# Mutating an antibody Fv against ribosome-binding factor A

The target was ribosome-binding factor A from Solirubrobacterales, possibly a single domain of it.

Target sequence: MRRVDEAVREVLSDALTGGLKDPRIGFVTVTQVQTSPDLRHAKVFVSVLGDETVRSQTIEGLRSAHGYLQRRVSAQLRIKNTPQLDFFHDDTLDRVERLNALMQDPPEPAA

Starting Fv, with heavy (H:) and light (L:) chains each numbered sequentially: VH: QVKLVQSGAEVKKPGASVKVSCKASGYTFTSYTIAWVRQAPGQGLEWIGEIYPPTGKTNYAQKFQGRATMTADTSTSTVYMELSSLRSEDTAVYYCARMLYYEPEKNVWGQGTTVTVSS VL: DIQMTQSPSSLSASVGDRVTITCQASQDIDDLLNWYQQKPGKAPKLLIYYADELQSGVPSRFSGSGSGTDYTFTISSLQPEDIATYYCQQGEDLPWTFGGGTKVEIK

The predicted pose of the binder on its target:
């Protein structure tokens, strides 16, 4: 189970490092893969550099590319039935940054 | 239903410029790239370039770099392609197309715009 | 730029014949290959994508195969309505490039 998650993550990370051509896809890092026990589904968590618009566009672009990415996974892992990929934004870093801001200073007033 | 509707035929003299429009409907205009492809009489298809409307980012084939200019107007869901310094070999049908990188089954083509360059 | 070499440039066949068209890419295009049909005065129509996937509404007599640099398009039994020019197009890298086309006629 966890070996499959890591294998899928490694293939996806390699594909994203080479860069997808879709301009909707910004700077993205695969942070985690959670494959279902029956290997039919995989949740792919990504961290996206940029604001909410860039994150939303990147997730849309990744979902559009899921068929291409599944073909890469199938070919490199030599599996006949590739899990369906679902992409999610990993907001862990954003929650930490927001928490740090609240603990340090109140928001600055508008000018 | 996704549609791309282009402006009408143009006749131009060498050295002039032409600007062709492509109005999109039936989908979220700001979510997809619009490409331009041309076809000279009796010839094959040639990709000119593309624009991503929300940012205005463009990519042009090297052959058209410096002559082609693409713009988008999100308020009217319209893309424009301007080709300058026209020559007789620019005579062609010009297509706009929503060409997706990884979902080509969702590609949509405009009807084409004939541009004729003659003295 | 990725060059697409398509052959033959034209062919003539009888109704019911098997027709085969080939495309060779100048580099590996990772199955990102489309096949289009174009009739005079019309925009290209997508038939096959990802080298072997049949577009919705396209008759099953059309098929594609291949990988890497070498791709094949087949019409299993040519019909009169299949008279058209066929193009391959690679979607691996910009600029998107097309094969030179194959004009298919009925003899």
């Amino acid at each position: 189970m966890r070996r499959v998650d890591e294998a899928v993550r490694e293939v996806l990370s390699d594909a994203l490092t080479g860069g997808l051509k879709d301009p909707r896809i910004g700077f993205v890092t695969v942070t985690q893969v959670q494959t279902s026990p029956d290997l039919r589904h995989a949740k792919v968590f990504v961290s996206v550099l940029g604001d909410e618009t860039v994150r939303s566009q990147t997730i849309e672009g990744l979902r559009s590319a899921h068929g291409y990415l599944q073909r890469r996974v199938s070919a490199q892992l030599r599996i006949k039935n590739t899990p369906q990929l679902d992409f999610f934004h990993d907001d862990t870093l954003d929650r930490v940054e927001r928490l740090n801001a609240l603990m340090q200073d109140p928001p600055e007033p508008a000018a | 239903q996704v549609k791309l509707v282009q402006s009408g035929a143009e006749v131009k003299k060498p050295g002039a410029s032409v600007k062709v429009s492509c109005k999109a409907s039936g989908y979220t205009f700001t979510s997809y790239t619009i490409a331009w492809v041309r076809q000279a009489p009796g010839q094959g298809l040639e990709w000119i370039g593309e624009i991503y409307p929300p940012t205005g980012k463009t990519n042009y084939a090297q052959k058209f770099q410096g002559r082609a200019t693409m713009t988008a107007d999100t308020s009217t869901s319209t893309v424009y392609m301007e080709l300058s310094s026209l020559r007789s070999e620019d005579t062609a049908v010009y297509y706009c197309a929503r060409m997706l990188y990884y979902e080509p089954e969702k590609n949509v083509w405009g009807q084409g715009t004939t541009v004729t360059v003659s003295s | 730029d990725i060059q697409m070499t398509q052959s033959p440039s034209s062919l003539s066949a009888s109704v019911g014949d098997r027709v085969t068209i080939t495309c060779q890419a100048s580099q590996d295009i990772d199955d990102l290959l489309n096949w289009y049909q174009q009739k005079p005065g019309k925009a290209p129509k997508l038939l096959i994508y990802y080298a072997d996937e049949l577009q919705s509404g396209v008759p099953s007599r059309f098929s594609g195969s291949g990988s890497g640099t070498d791709y094949t398009f087949t019409i299993s039994s040519l019909q009169p309505e299949d008279i058209a020019t066929y193009y391959c197009q690679q979607g691996e890298d910009l600029p998107w490039t097309f094969g030179g086309g194959t004009k298919v006629e009925i003899k």

All structures and effects described here were predicted by computation, and none was measured.

## Design 1: H:Tyr101→Trp and L:Asp31→Ser

In the starting Fv, the first template, H:Tyr101 of CDR-H3 lay against the target's loop residues Lys21, Asp22 and Pro23. L:Asp31 of CDR-L1 formed a salt bridge with target Arg71, in a helix. There was reason to expect that these mutations weakened binding.

No reliable complex emerged, and the template stayed. The larger indole may have crowded the loop, or the missing charge may have mattered.

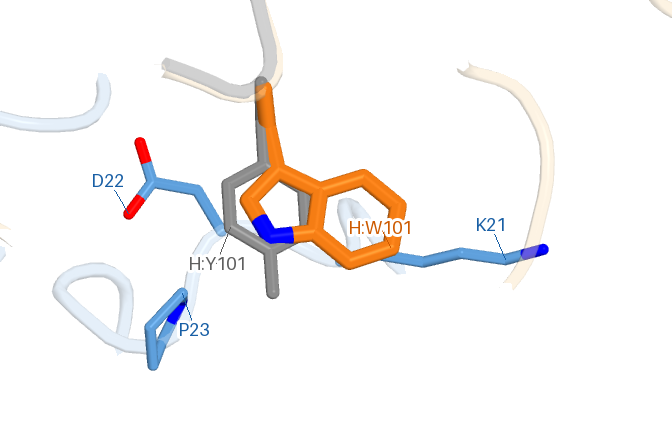
H:Tyr101→Trp beside target Lys21, Asp22 and Pro23, with the old side chain gray, the new one orange and target residues blue. Each close-up shows one of several predicted models, with close polar atoms joined by dashes; only those that persist from model to model count as bonds in the text.

## Design 2: H:Thr33→Met

H:Thr33 of CDR-H1 only grazed target Pro23. Its replacement was evaluated for its effect on binding, and the prediction was favorable.

Methionine packed against Pro23, while H:Tyr52 lost its contact there. A longer, nonpolar side chain probably covered the proline ring better. This design became the template.

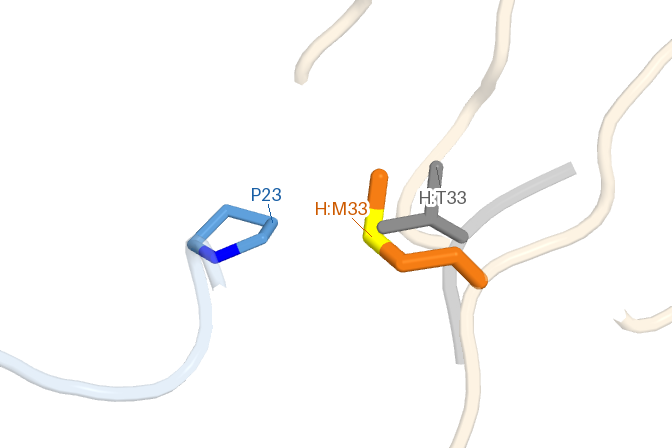
H:Thr33→Met beside target Pro23.

## Design 3: H:Tyr101→Lys and L:Asp52→Asn

H:Tyr101 rested on target Lys21, Asp22 and Pro23, and L:Asp52 of CDR-L2 paired with target Arg71. With both mutations in place, predicted binding was far weaker than for the template.

The Fv had no dependable placement, and the pair was dropped. Losing a ring, adding positive charge near Lys21 and neutralizing a partner of Arg71 were all possible causes.

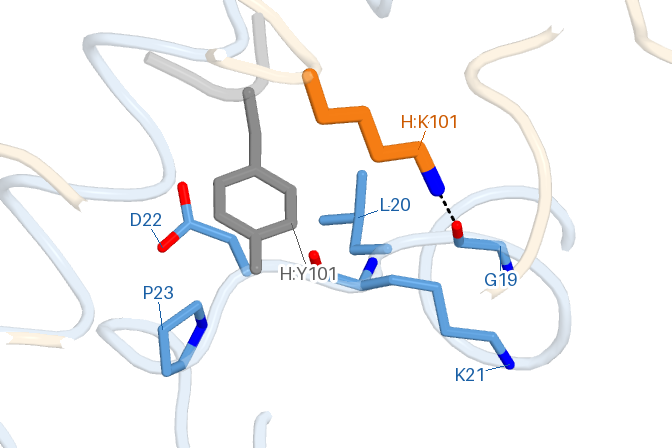
H:Tyr101→Lys with target residues Gly19 through Pro23.

## Design 4: L:Asp31→Glu and L:Asp93→Ser

L:Asp31 formed a salt bridge with target Arg71, and L:Asp93 of CDR-L3 formed one with target Lys21. The takeaway for this pair was that modelled binding deteriorated.

L:Glu31 hardly reached Arg71 and L:Ser93 made no lasting contact, although L:Glu92 took up a bridge to Lys21. Glutamate kept the charge, but its extra length may have misplaced the carboxylate. Either mutation could have been responsible, and neither was kept.

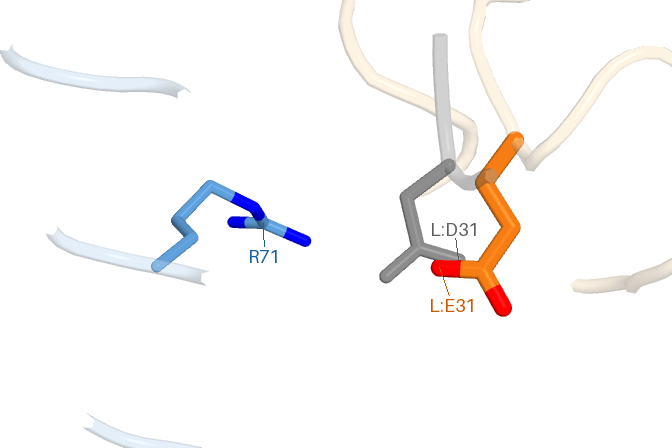
L:Asp31→Glu beside target Arg71.

## Design 5: H:Met33→Phe and H:Lys57→Tyr

H:Met33 packed against target Pro23, which H:Lys57 of CDR-H2 only brushed. For this variant, the computed strength of binding grew.

H:Phe33 contacted both Pro23 and Arg24, and H:Tyr57 settled against Pro23. Aromatic faces pack well on proline rings, which plausibly explained the gain, though each mutation's share was unknown. Both entered the template.

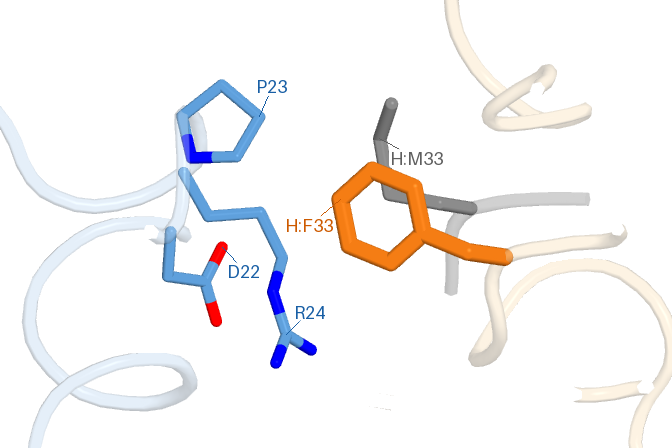
H:Met33→Phe with target Asp22, Pro23 and Arg24.

## Design 6: L:Leu32→Gln

L:Leu32 of CDR-L1 lay against the target's helical Tyr68. Glutamine here left the Fv a weaker binder in the prediction.

L:Gln32 still touched Tyr68 and hydrogen-bonded to target Lys21, as did the backbone of L:Gly91. H:Tyr102 gained packing on Lys21, while L:Asp30 lost its packing on Tyr68. The new bonds perhaps failed to repay the cost of burying a polar amide. Leucine stayed.

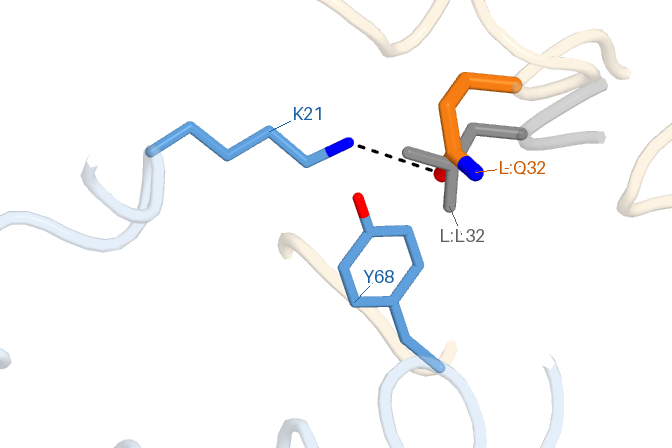
L:Leu32→Gln with target Lys21 and Tyr68.

## Design 7: H:Leu100→Asn and L:Tyr50→Trp

H:Leu100 of CDR-H3 had no persistent target contact. L:Tyr50 of CDR-L2 packed against target Tyr68 and Arg71, with a backbone hydrogen bond to the latter. There was reason to expect that this pair strengthened binding.

H:Asn100 hydrogen-bonded to target Ser64, and L:Trp50 kept the tyrosine's contacts while extending to Gly67. Among shifts elsewhere, L:Glu92 gained a bridge to Lys21 and L:Asp30 held Tyr68 only through a backbone hydrogen bond. The new polar partner for Ser64 or broader coverage of the helix could have helped. Both mutations joined the template.

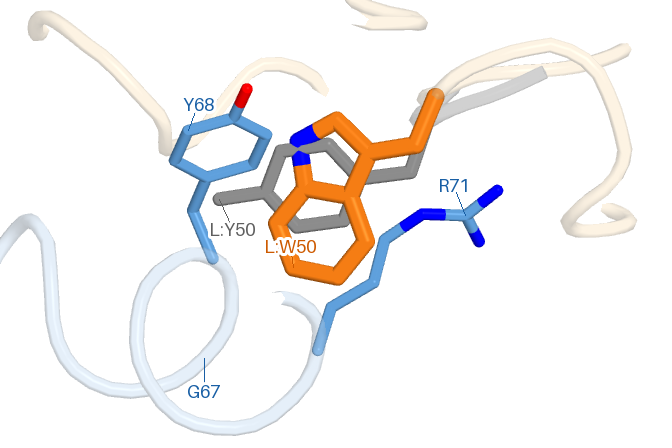
L:Tyr50→Trp with target Gly67, Tyr68 and Arg71.

## Design 8: L:Trp50→Tyr and L:Asp93→Asn

L:Trp50 covered target Gly67, Tyr68 and Arg71, while L:Asp93 packed and formed a salt bridge with target Lys21. The mutations were evaluated together, and the predicted effect on binding was neutral.

L:Tyr50 covered the same residues and hydrogen-bonded to the Tyr68 backbone, whereas L:Asn93 scarcely touched Lys21. Either ring seemed adequate, and L:Glu92 may have sufficed for Lys21, though opposing effects could have cancelled. The template was unchanged.

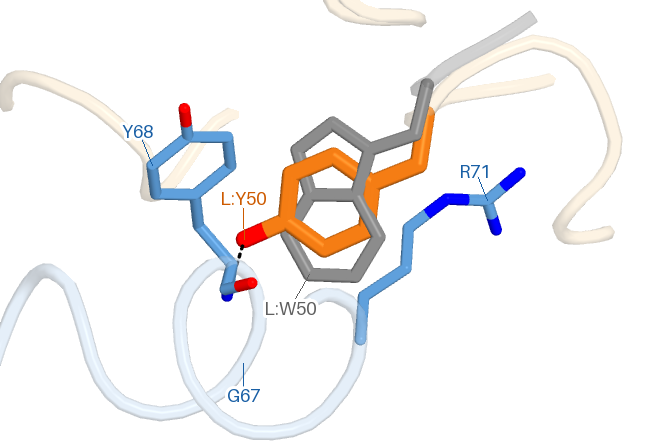
L:Trp50→Tyr with target Gly67, Tyr68 and Arg71.

## Design 9: H:Tyr52→His and H:Tyr101→Arg

H:Tyr52 of CDR-H2 leaned on target Arg24, and H:Tyr101 on Lys21, Asp22 and Pro23. With these mutations in place, modelled binding was weaker than for the template.

Both replacements kept that packing, and H:Arg101 hydrogen-bonded to the Lys21 backbone. However, Lys21 lost its bridge to L:Glu92 and its packing with L:Asp93. The added positive charge may have disturbed it, but the histidine could also have contributed. The pair was set aside.

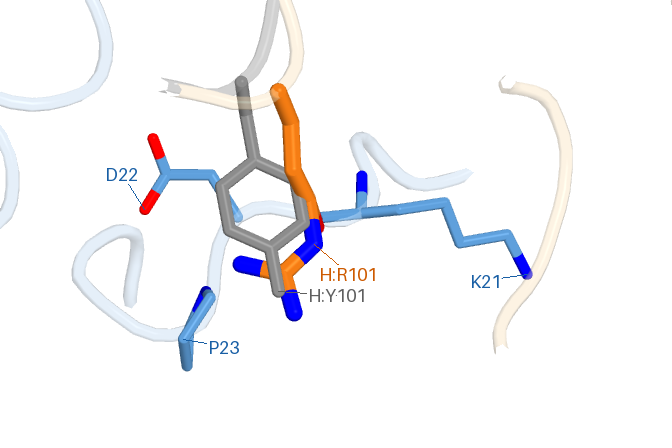
H:Tyr101→Arg with target Lys21, Asp22 and Pro23.

## Design 10: H:Glu103→His and L:Trp50→Ala

H:Glu103 of CDR-H3 packed against and hydrogen-bonded to target Ser64, while L:Trp50 covered Gly67, Tyr68 and Arg71. The takeaway was that predicted binding deteriorated sharply.

No trustworthy complex was obtained. Alanine removed a broad ring and histidine removed the carboxylate, so the grip on the helix may have failed at either point. The template stayed.

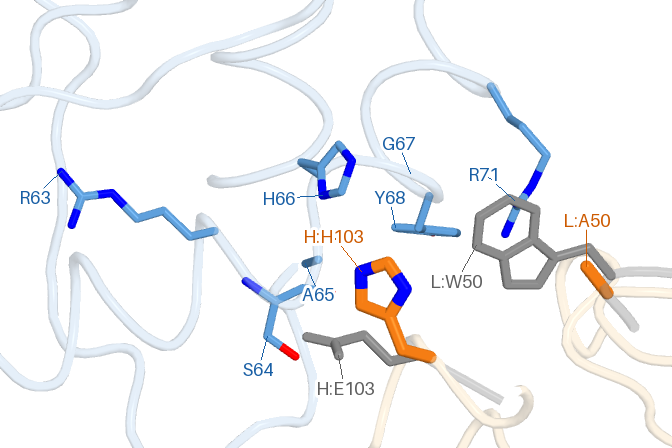
H:Glu103→His and L:Trp50→Ala with target Arg63 through Tyr68 and Arg71.

## Design 11: H:Asn100→Trp and H:Tyr102→Val

H:Asn100 hydrogen-bonded to target Ser64. H:Tyr102 of CDR-H3 spanned the target's loop and helix, packing against Leu20, Ala65 and Tyr68 and hydrogen-bonding to the Lys21 backbone. For this variant, the computed strength of binding shrank greatly.

Its position on the target was uncertain, and it was discarded. Valine was probably too short to span the site, and tryptophan may have been too bulky near Ser64.

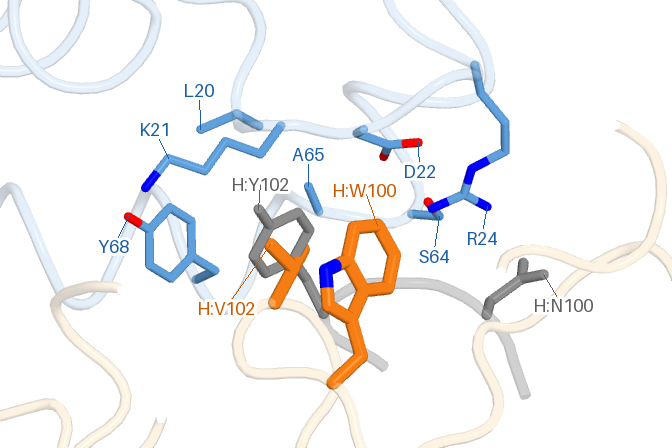
H:Asn100→Trp and H:Tyr102→Val with target Leu20, Lys21, Asp22, Arg24, Ser64, Ala65 and Tyr68.

## Design 12: H:Phe33→Thr

H:Phe33 packed against target Pro23 and Arg24. Restoring the original threonine left the Fv a much weaker predicted binder.

Threonine only skimmed Pro23, and H:Tyr52 returned to the proline. Farther away, L:Trp50 and L:Asp52 lost polar bonds to Arg71, as did L:Asp30 to Tyr68. This lone mutation suggested that a large side chain here helped seat the whole Fv. Phenylalanine was retained.

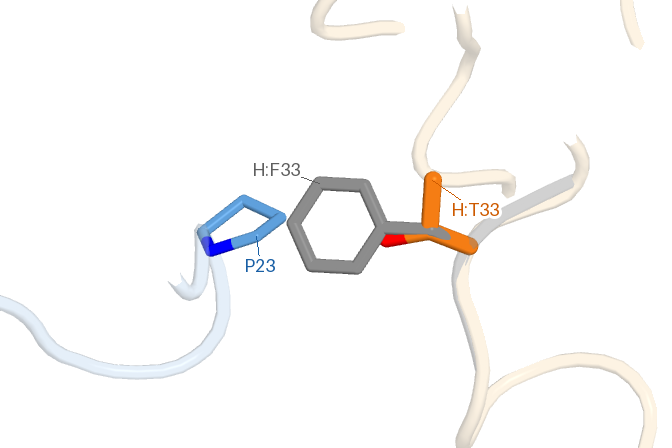
H:Phe33→Thr beside target Pro23, with the old binder overlaid on the new pose.

## Design 13: H:Tyr52→Arg

H:Tyr52 rested against target Arg24. There was reason to expect that arginine made binding neither stronger nor weaker.

H:Arg52 kept the packing and formed a salt bridge with target Glu60, but placed its positive charge close to Arg24. Attraction and repulsion may have balanced out. The template kept tyrosine.

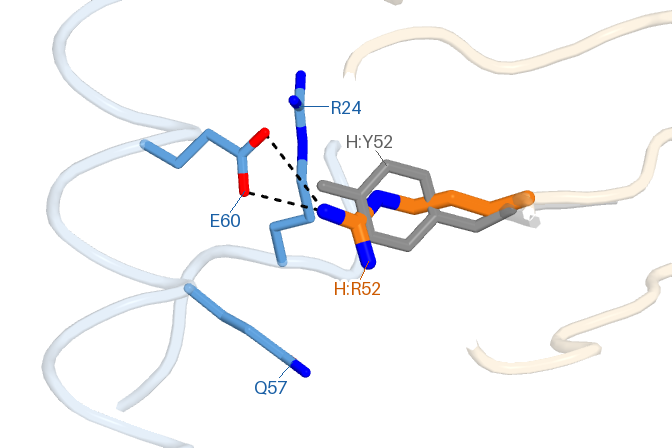
H:Tyr52→Arg with target Arg24, Gln57 and Glu60.

## Design 14: H:Tyr52→Leu and H:Tyr102→Phe

H:Tyr52 contacted target Arg24, while H:Tyr102 packed against Leu20, Ala65 and Tyr68 and bonded to the Lys21 backbone. The pair was evaluated for its effect on binding, and the prediction was unfavorable.

Both replacements preserved the packing, but H:Phe102 lacked the hydrogen bond, and L:Glu92 lost its bridge to Lys21. The missing hydroxyl was a plausible cause, although this design could not clear the leucine. Neither was adopted.

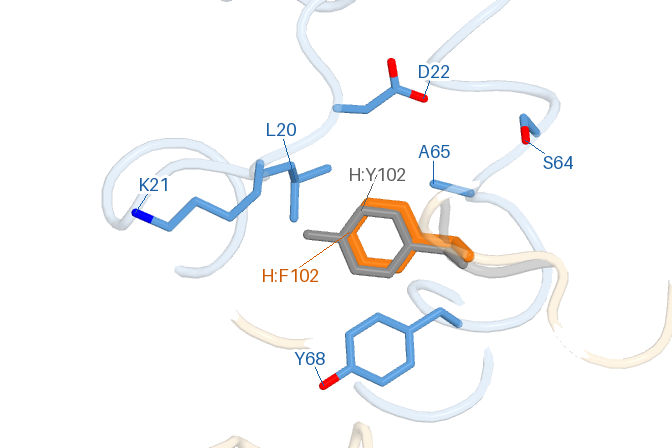
H:Tyr102→Phe with target Leu20, Lys21, Asp22, Ser64, Ala65 and Tyr68.

## Design 15: H:Phe33→Gly and L:Glu53→Asp

H:Phe33 covered target Pro23 and Arg24, and L:Glu53 of CDR-L2 formed a salt bridge with Arg71. With both mutations in place, expected binding was far weaker than for the template.

L:Asp53 kept the bridge, whereas H:Gly33 made no stable contact. Given Design 12, losing the ring was the likelier cause. The template stayed.

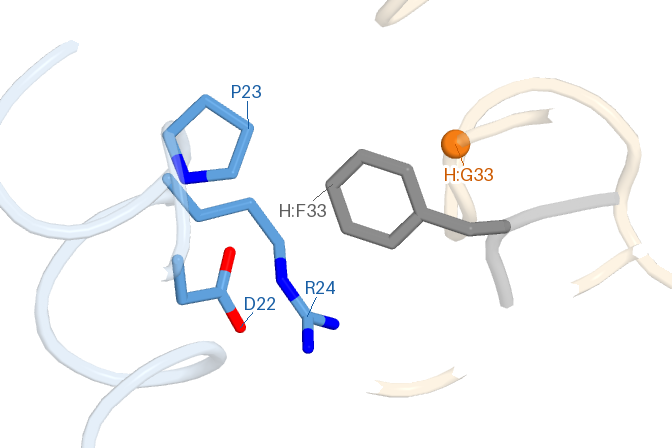
H:Phe33→Gly with target Asp22, Pro23 and Arg24.

## Design 16: H:Tyr102→Phe

H:Tyr102 packed against target Leu20, Ala65 and Tyr68 and hydrogen-bonded to the Lys21 backbone. The takeaway for this mutation alone was that modelled binding deteriorated.

The packing survived, but the hydrogen bond and the L:Glu92 bridge to Lys21 disappeared, as in Design 14. The hydroxyl therefore seemed to help hold the target's loop in place, and tyrosine was kept.

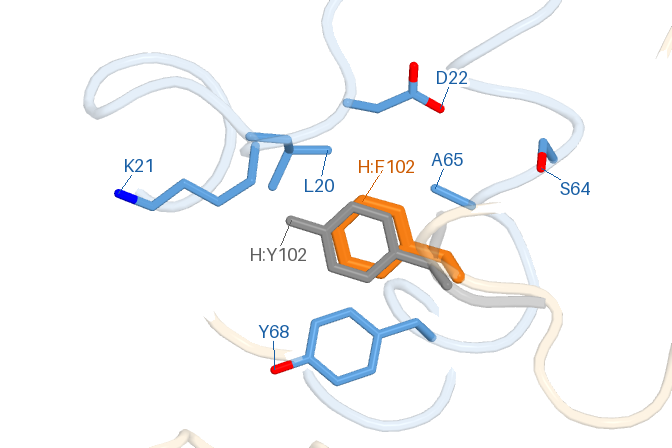
H:Tyr102→Phe with target Leu20, Lys21, Asp22, Ser64, Ala65 and Tyr68.

## What the predictions favored for this target

Design 7 was the best overall, carrying H:Thr33→Phe, H:Lys57→Tyr, H:Leu100→Asn and L:Tyr50→Trp. Its interface was modelled with confidence, and its predicted binding was far better than that of the starting Fv.

Final sequence: VH: QVKLVQSGAEVKKPGASVKVSCKASGYTFTSYFIAWVRQAPGQGLEWIGEIYPPTGYTNYAQKFQGRATMTADTSTSTVYMELSSLRSEDTAVYYCARMNYYEPEKNVWGQGTTVTVSS VL: DIQMTQSPSSLSASVGDRVTITCQASQDIDDLLNWYQQKPGKAPKLLIYWADELQSGVPSRFSGSGSGTDYTFTISSLQPEDIATYYCQQGEDLPWTFGGGTKVEIK

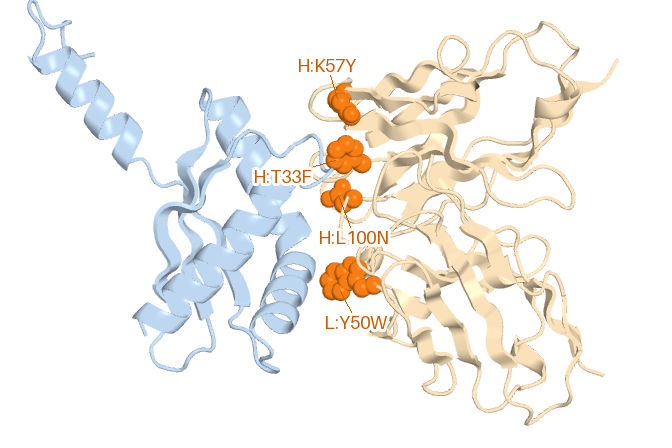
The final complex, with the target pale blue, the binder pale orange and side chains that differ from the start as orange spheres.

At the target's loop, the predictions favored large, preferably aromatic side chains around Pro23, especially H:Phe33, accompanied by H:Tyr57 and H:Tyr101. Every replacement of H:Tyr101 fared worse, though always alongside another mutation. Between loop and helix, they favored H:Tyr102 with its hydroxyl intact. H:Tyr52 was more forgiving and accepted arginine.

Along the helix, they favored polar H:Asn100 and H:Glu103 at Ser64, nonpolar L:Leu32 at Tyr68, and tryptophan or tyrosine at L:50. Acidic residues faced the target's positive charges: L:Asp31, L:Asp52 and L:Glu53 at Arg71, and L:Glu92 and L:Asp93 at Lys21, although none was tested alone.

The predictions argued most clearly against shrinking H:Phe33, removing the hydroxyl of H:Tyr102 and swapping L:Leu32 for polar glutamine. Paired mutations also advised caution about placing positive charge near Lys21, stripping the ring from L:50 or disturbing the acids around Arg71.